# Changes to a minibinder against a FlgD Ig-like domain-containing protein

The target was a FlgD Ig-like domain-containing protein from unclassified Elusimicrobiota.

Target sequence: MAALAILCAGTLRAEGNPVQYLPGMAASGGLPREIITDLTNYPNPFDSRKPGMEGQTLISYMLAKDAKVSVEVYGLLGHRVRSWEFTAGANGGRQGSNLITWDGTNDAGRKVSKGGYLAQIVIETPETTVTAVRKIGVIH

Starting binder sequence: DEAERRLLLGYAEMRIKDFEKPEVQEMAEKMSEAVRQRFKRTLKQLKKLMKGGSSLATVRDVVHEGMLVIDLVFNAMNQ

The two are predicted to dock like this:
Amino acid sequence: MAALAILCAGTLRAEGNPVQYLPGMAASGGLPREIITDLTNYPNPFDSRKPGMEGQTLISYMLAKDAKVSVEVYGLLGHRVRSWEFTAGANGGRQGSNLITWDGTNDAGRKVSKGGYLAQIVIETPETTVTAVRKIGVIH
Amino acid sequence: DEAERRLLLGYAEMRIKDFEKPEVQEMAEKMSEAVRQRFKRTLKQLKKLMKGGSSLATVRDVVHEGMLVIDLVFNAMNQ
């Protein structure tokens, strides 16, 4: 499935009007802004056996625009343990802040083992695919 | 929606507890002036969420900012 959101590469018009905006508008101090910034998660590591919200980690990132986003969690040996897919404009794929919970379960709903994991955020645009990663620790 | 708001406010409350830990406060005081001010402002924003009346977009933004700040401080503590 392709994301319907168009990540503008900063060019909006062709007819001799040079109104050009980079998609990475400066977020601080004039540096280019990418489509995804500020990817983090907290707690990290987290204790997935704790009840309720204390047993979860919150994965958070900023998007420059609405986009289709896939979030996948892998064990360090490369096995995918969990995945989410978000449509453009909904939580997970909206312009601005996105916050996704993970309770340390795999796709079957079973708690994963303690250890290191890699969260991979894949943002799909008509022009390209952008990937960001974050290491997440699970403790017990 | 109301479920998302309730969830995020729960996270905000947990972050307030983290910000108020003595060791976190101590580390933030040793960091740059910019970080100290960001830490203080963010804690005030988190506490304001607990009083109600913030839009859901504001709740998201403040929770996100709280996560960035607490992560920054914890990374400094682990060096």

All structures and binding effects described here came from a prediction model, and none was measured in a laboratory.

## Q to A at position 37

The starting design was the first template. Its Q37, in helix 3, had no steady contact with the target. With alanine there, computed binding stayed about the same. A37 made no lasting contact either, which probably explains the result, and the template was kept.

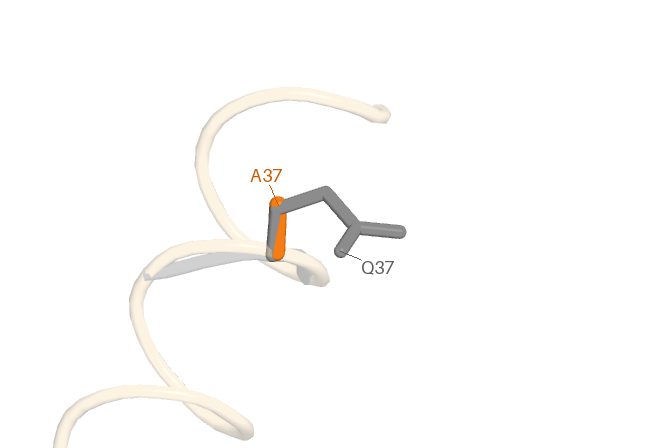
Q to A at position 37, with the old binder overlaid on the new pose, the old side chain gray and the new one orange; target residues, blue in close-ups, are too distant to appear. Dashes in these pictures mark polar contacts in a single prediction; only those that persist from model to model count as bonds in the text.

## R to Q at position 60

The binder's R60, in helix 4, lay against target L99 and R94, despite sharing the latter's positive charge. Glutamine was predicted to weaken binding greatly and was discarded. The mutant could not be placed reliably on the target, so no new contacts explained the loss. Arginine's long side chain may have provided packing that outweighed the repulsion.

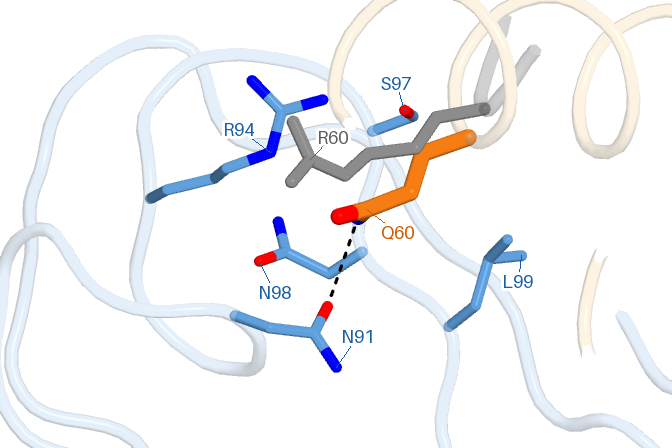
R to Q at position 60, with target R94, S97 and L99.

## L to F at position 7

L7, in the binder's helix 1, rested on target M53. Phenylalanine had no clear predicted effect, and the template stood. F7 reached both M53 and T101. Meanwhile, binder Y11 gained a hydrogen bond to the backbone of target Y42 but lost one to Q56, along with its packing on M53 and T101. These shifts may have cancelled out.

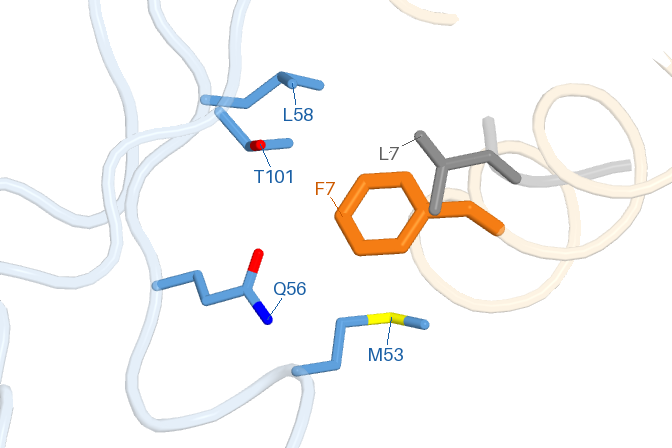
L to F at position 7, with target M53, Q56, L58 and T101.

## M to S at position 67

The binder's M67, in helix 4, pressed against target T40, N41, L58 and S60. Serine brought a large predicted gain, and this mutant became the template.

S67 only grazed target T40, Y42 and S60. Binder R15 gained a hydrogen bond to the Y42 backbone, while binder H64 lost its packing on target S97. Methionine may have been too bulky for the helix to settle well against the target's strands. A residue with many contacts can still be a poor fit.

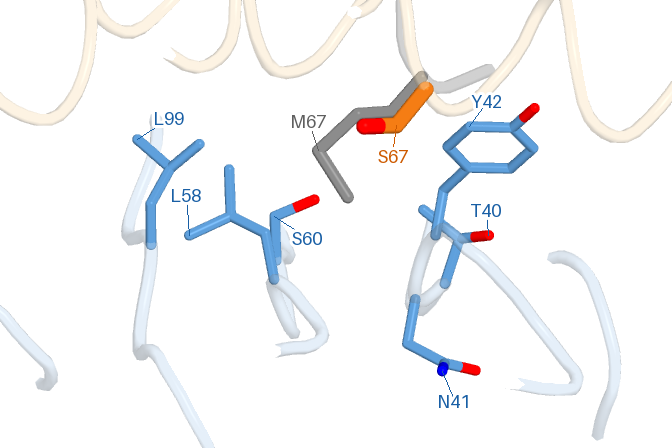
M to S at position 67, with target T40, N41, Y42, L58 and S60.

## L to M at position 8

In helix 1, binder L8 sat against target L99. Computed binding went down with methionine, so leucine stayed. M8 still met L99, and binder Y11 traded packing on target T101 for a hydrogen bond to it. These contacts did not explain the loss, though a more flexible side chain may have cost more to hold in place.

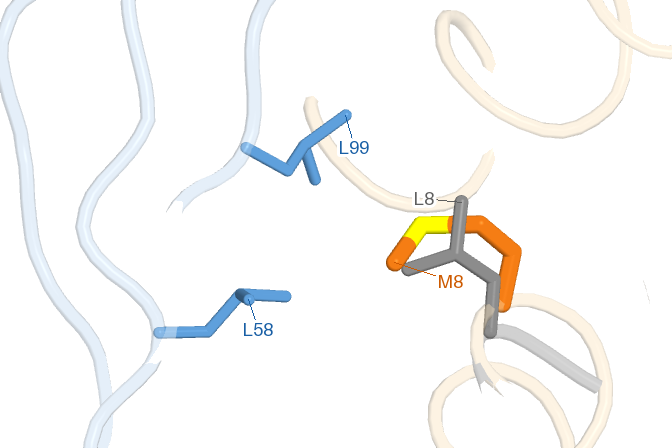
L to M at position 8, with target L58 and L99.

## R to L at position 15

Binder R15, in helix 1, lay on target Y42 and hydrogen-bonded to its backbone. The predicted effect of leucine was positive, and the mutant took over as the template, retaining S67.

L15 also packed on Y42, and the binder's backbone at positions 14 and 15 now hydrogen-bonded to that tyrosine. Binder L8 gained contact with target L58, and binder Y11 moved from T101 to Y42, while binder F74 lost touch with Y42. Removing the long, charged arginine may have let helix 1 seat better.

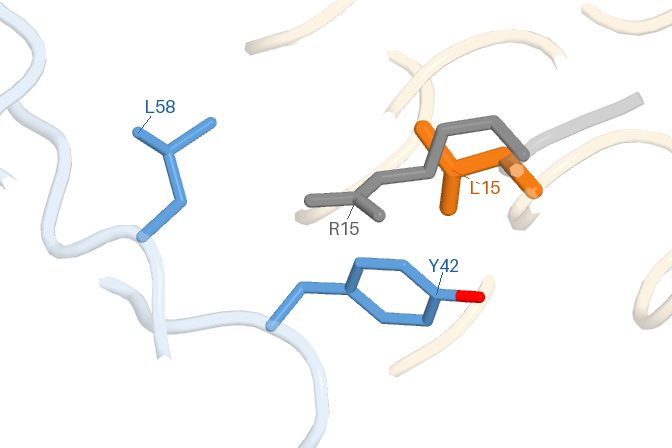
R to L at position 15, with target Y42 and L58.

## L to F at position 68

The binder's L68, in helix 4, touched target D38 and T40. Phenylalanine left computed binding essentially level and was not adopted. F68 kept both contacts. Binder R38 formed a salt bridge with target D38, but binder E65 came near the same negative charge, and binder H64 lost a hydrogen bond to the D38 backbone. The extra bulk apparently offered no net benefit.

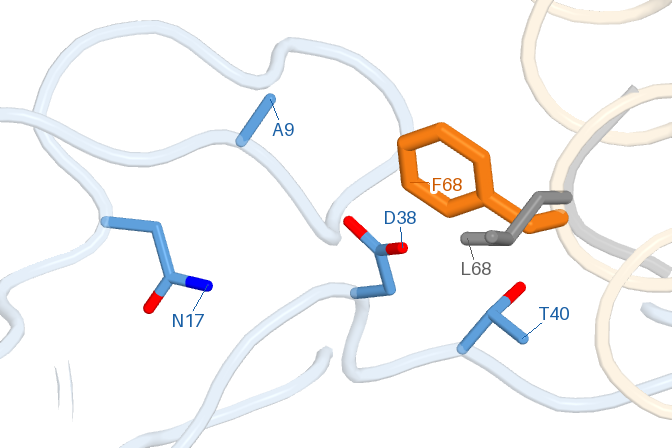
L to F at position 68, with target D38 and T40.

## R to V at position 60

In the template, binder R60 still packed against target L99, near R94. Valine gave a predicted loss, and arginine was retained. V60 scarcely reached target R94, S97 or L99. The hydrogen bond to S97 passed from binder D61 to binder H64, which also packed there. Although hydrophobic, valine was probably too short to cover L99.

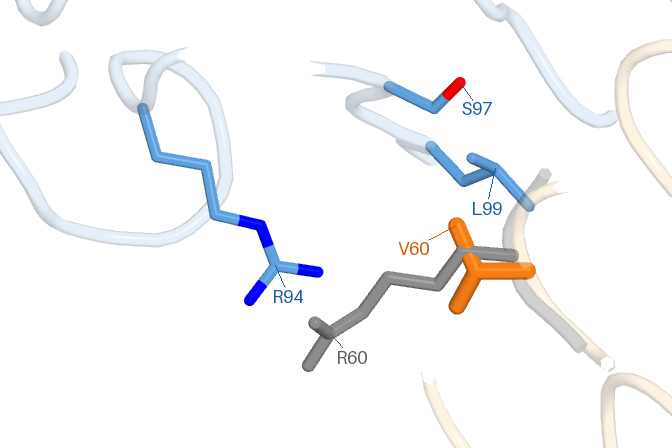
R to V at position 60, with target R94, S97 and L99.

## D to Q at position 61

Binder D61, in helix 4, made a hydrogen bond to target S97. Glutamine was predicted to be roughly neutral, leaving the template as it was. Q61 only brushed S97, but binder H64 took up both hydrogen bonding and packing there, which may have compensated.

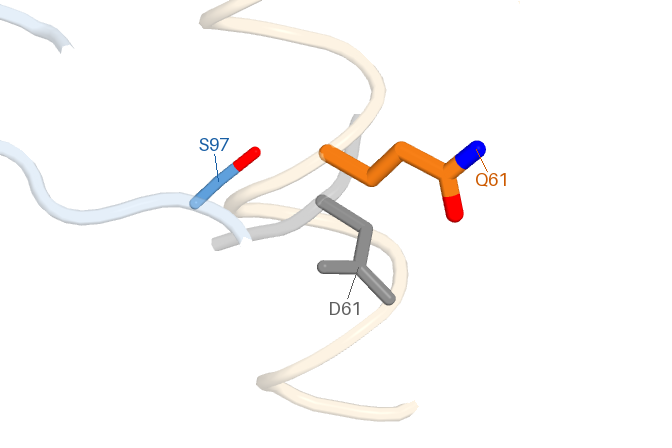
D to Q at position 61, with target S97.

## S to D at position 67

The binder's S67 lightly touched target T40, Y42 and S60. With aspartate, computed binding fell sharply, so serine remained. D67 packed against Y42 without gaining a salt bridge. Burying a charge with no partner is costly, and that was the likely problem. Together with the methionine result, this suggested a preference for a small, uncharged residue.

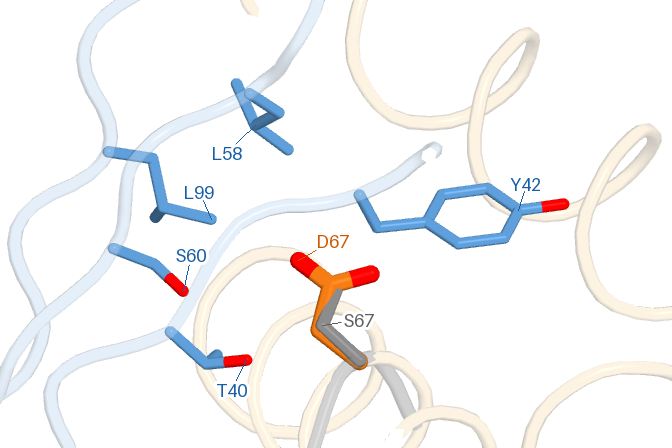
S to D at position 67, with target T40, Y42, L58 and S60.

## L to G at position 15

Binder L15 met target Y42 through side-chain packing and a backbone hydrogen bond. Glycine made little difference to predicted binding, and leucine stayed in the template. G15 kept the hydrogen bond but lost the packing. The earlier gain at this position therefore probably owed more to removing arginine than to adding leucine.

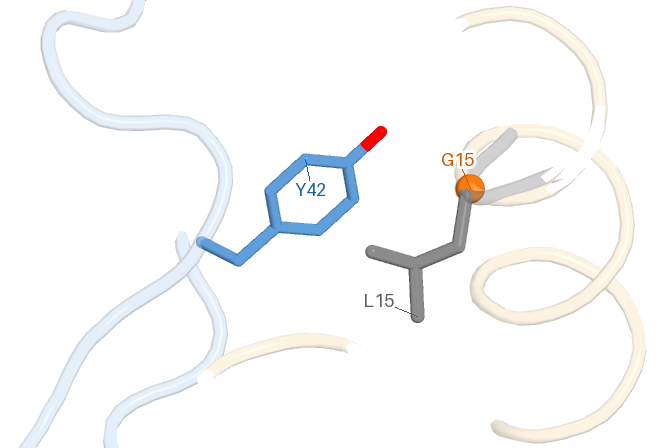
L to G at position 15, with target Y42.

## R to S at position 60

This change again replaced the binder arginine that lay on target L99, close to R94. Its predicted effect was negative, and it was dropped. The binder's new S60 hydrogen-bonded to target S97 but no longer packed on L99. Glutamine, valine and serine had each removed the like charge and still fared worse, suggesting that arginine's reach mattered more than the repulsion.

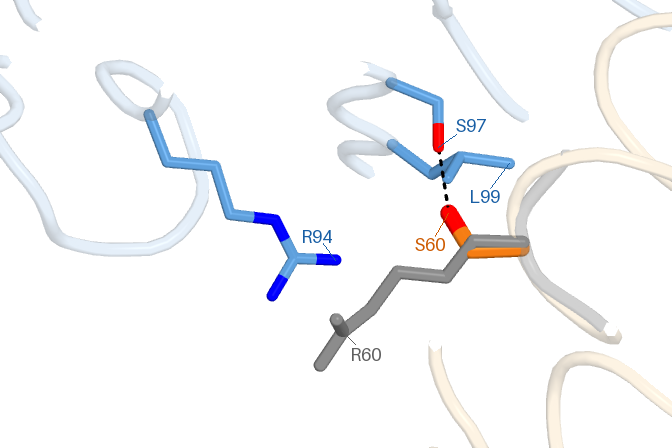
R to S at position 60, with target R94, S97 and L99.

## L to I at position 7

Binder L7 still leaned on target M53. Computed binding hardly moved with isoleucine, and the template was unchanged. I7 made only faint contact with M53 and T101, while binder Y11 regained its packing on T101. As with phenylalanine, the position seemed tolerant of a different hydrophobic shape.

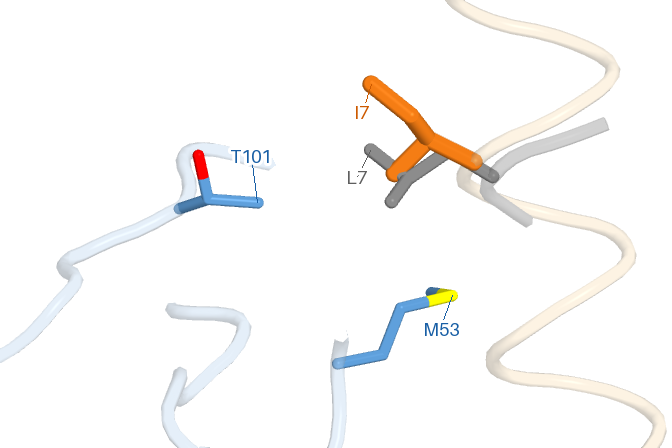
L to I at position 7, with target M53 and T101.

## D to W at position 18

D18, in the binder's helix 1, both hydrogen-bonded to target Y42 and packed against it. Tryptophan caused a large predicted loss and was rejected. W18 kept the packing but not the hydrogen bond. Losing that bond was a plausible cause, although the bulk of the ring may also have contributed.

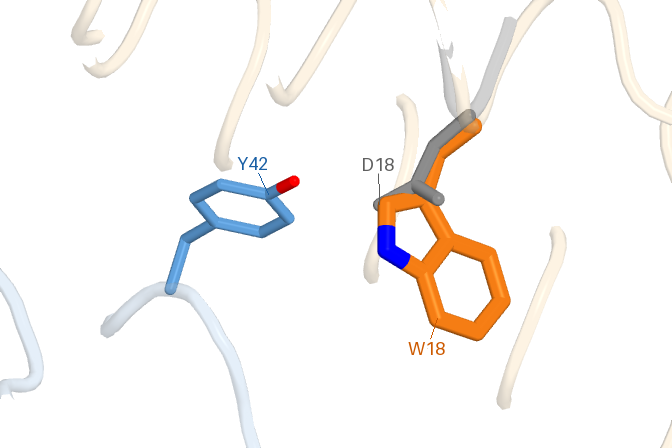
D to W at position 18, with target Y42.

## D to E at position 18

Here the same binder aspartate, hydrogen-bonded to target Y42, was lengthened by one carbon. Predicted binding held steady, and the template kept D18. E18 preserved both the hydrogen bond and the packing. Set beside tryptophan, this suggested that a carboxylate able to accept the bond mattered more than its exact length.

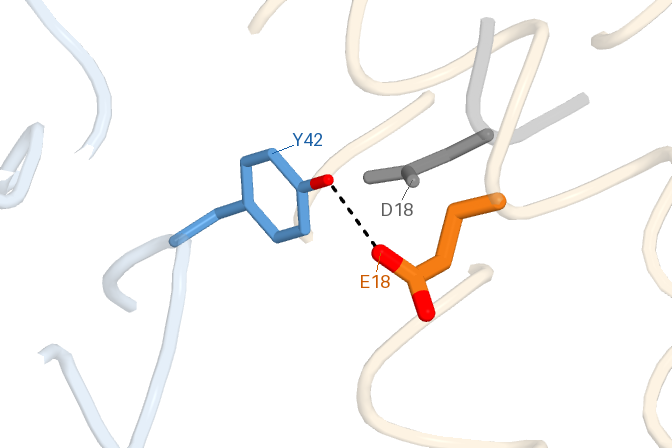
D to E at position 18, with target Y42.

## L to T at position 68

Binder L68 lay against target D38 and T40. Threonine produced neither a clear predicted gain nor a loss and was not carried forward. T68 only skimmed those residues, and binder R60 regained contact with target R94. Since larger and smaller side chains were both tolerated, packing at position 68 probably contributed little.

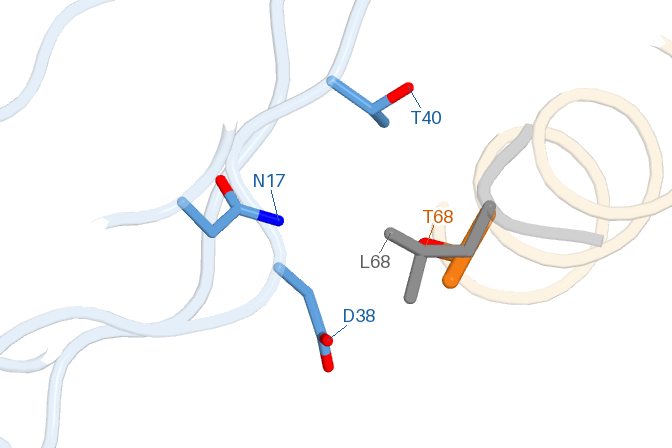
L to T at position 68, with target D38 and T40.

## D to L at position 71

The binder's D71, in helix 4, formed a salt bridge with target R134. Leucine was predicted to weaken binding severely, so aspartate stayed. L71 made only marginal contact with T40 and R134, and binder H64 lost its hydrogen bond to the backbone of target D38. That bond had also disappeared with F68 at no clear cost, making the broken salt bridge the likelier cause.

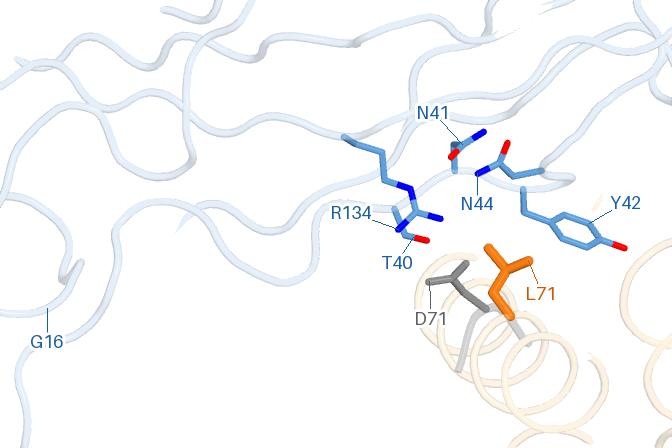
D to L at position 71, with target T40, Y42 and R134.

## L to M at position 15

Binder L15 packed on target Y42 and hydrogen-bonded to it through the backbone. With methionine, computed binding was much as before, and the template was kept. M15 retained the packing but lost the hydrogen bond, while binder S67 gained one to target T40. Leucine, glycine and methionine thus performed alike, consistent with arginine having been a hindrance.

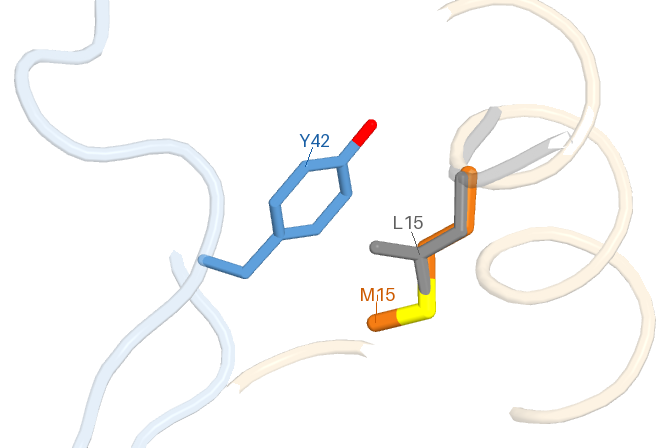
L to M at position 15, with target Y42.

## The final design

The best design carried two changes, M to S at position 67 and R to L at position 15. Its computed binding was far above that of the start, and its interface was predicted with confidence.

Final binder sequence: DEAERRLLLGYAEMLIKDFEKPEVQEMAEKMSEAVRQRFKRTLKQLKKLMKGGSSLATVRDVVHEGSLVIDLVFNAMNQ

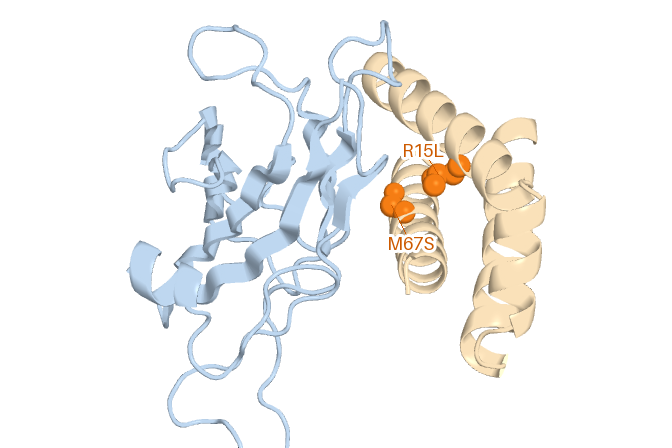
The final complex, with the target pale blue, the binder pale orange and the changed side chains at positions 15 and 67 as orange spheres.

## What this target wants from a binder

The predictions favored an interface carried by helices 1 and 4. In helix 1, they favored an acidic residue at position 18 to hydrogen-bond with target Y42, an uncharged residue at 15, and leucine at 8 against target L58 and L99. In helix 4, they favored arginine at 60 reaching target L99, a small neutral residue at 67, and aspartate at 71 paired with target R134.

Binder positions 7, 61 and 68 tolerated the changes tried, as did position 37, away from the interface. Binder Y11, M14, V63, H64 and I70 also contacted the target but were never changed, so their preferences remained unknown.

The predictions argued against bulk or negative charge at binder position 67, shorter side chains at 60, arginine at 15, methionine at 8, and hydrophobic replacements for the carboxylates at 18 and 71.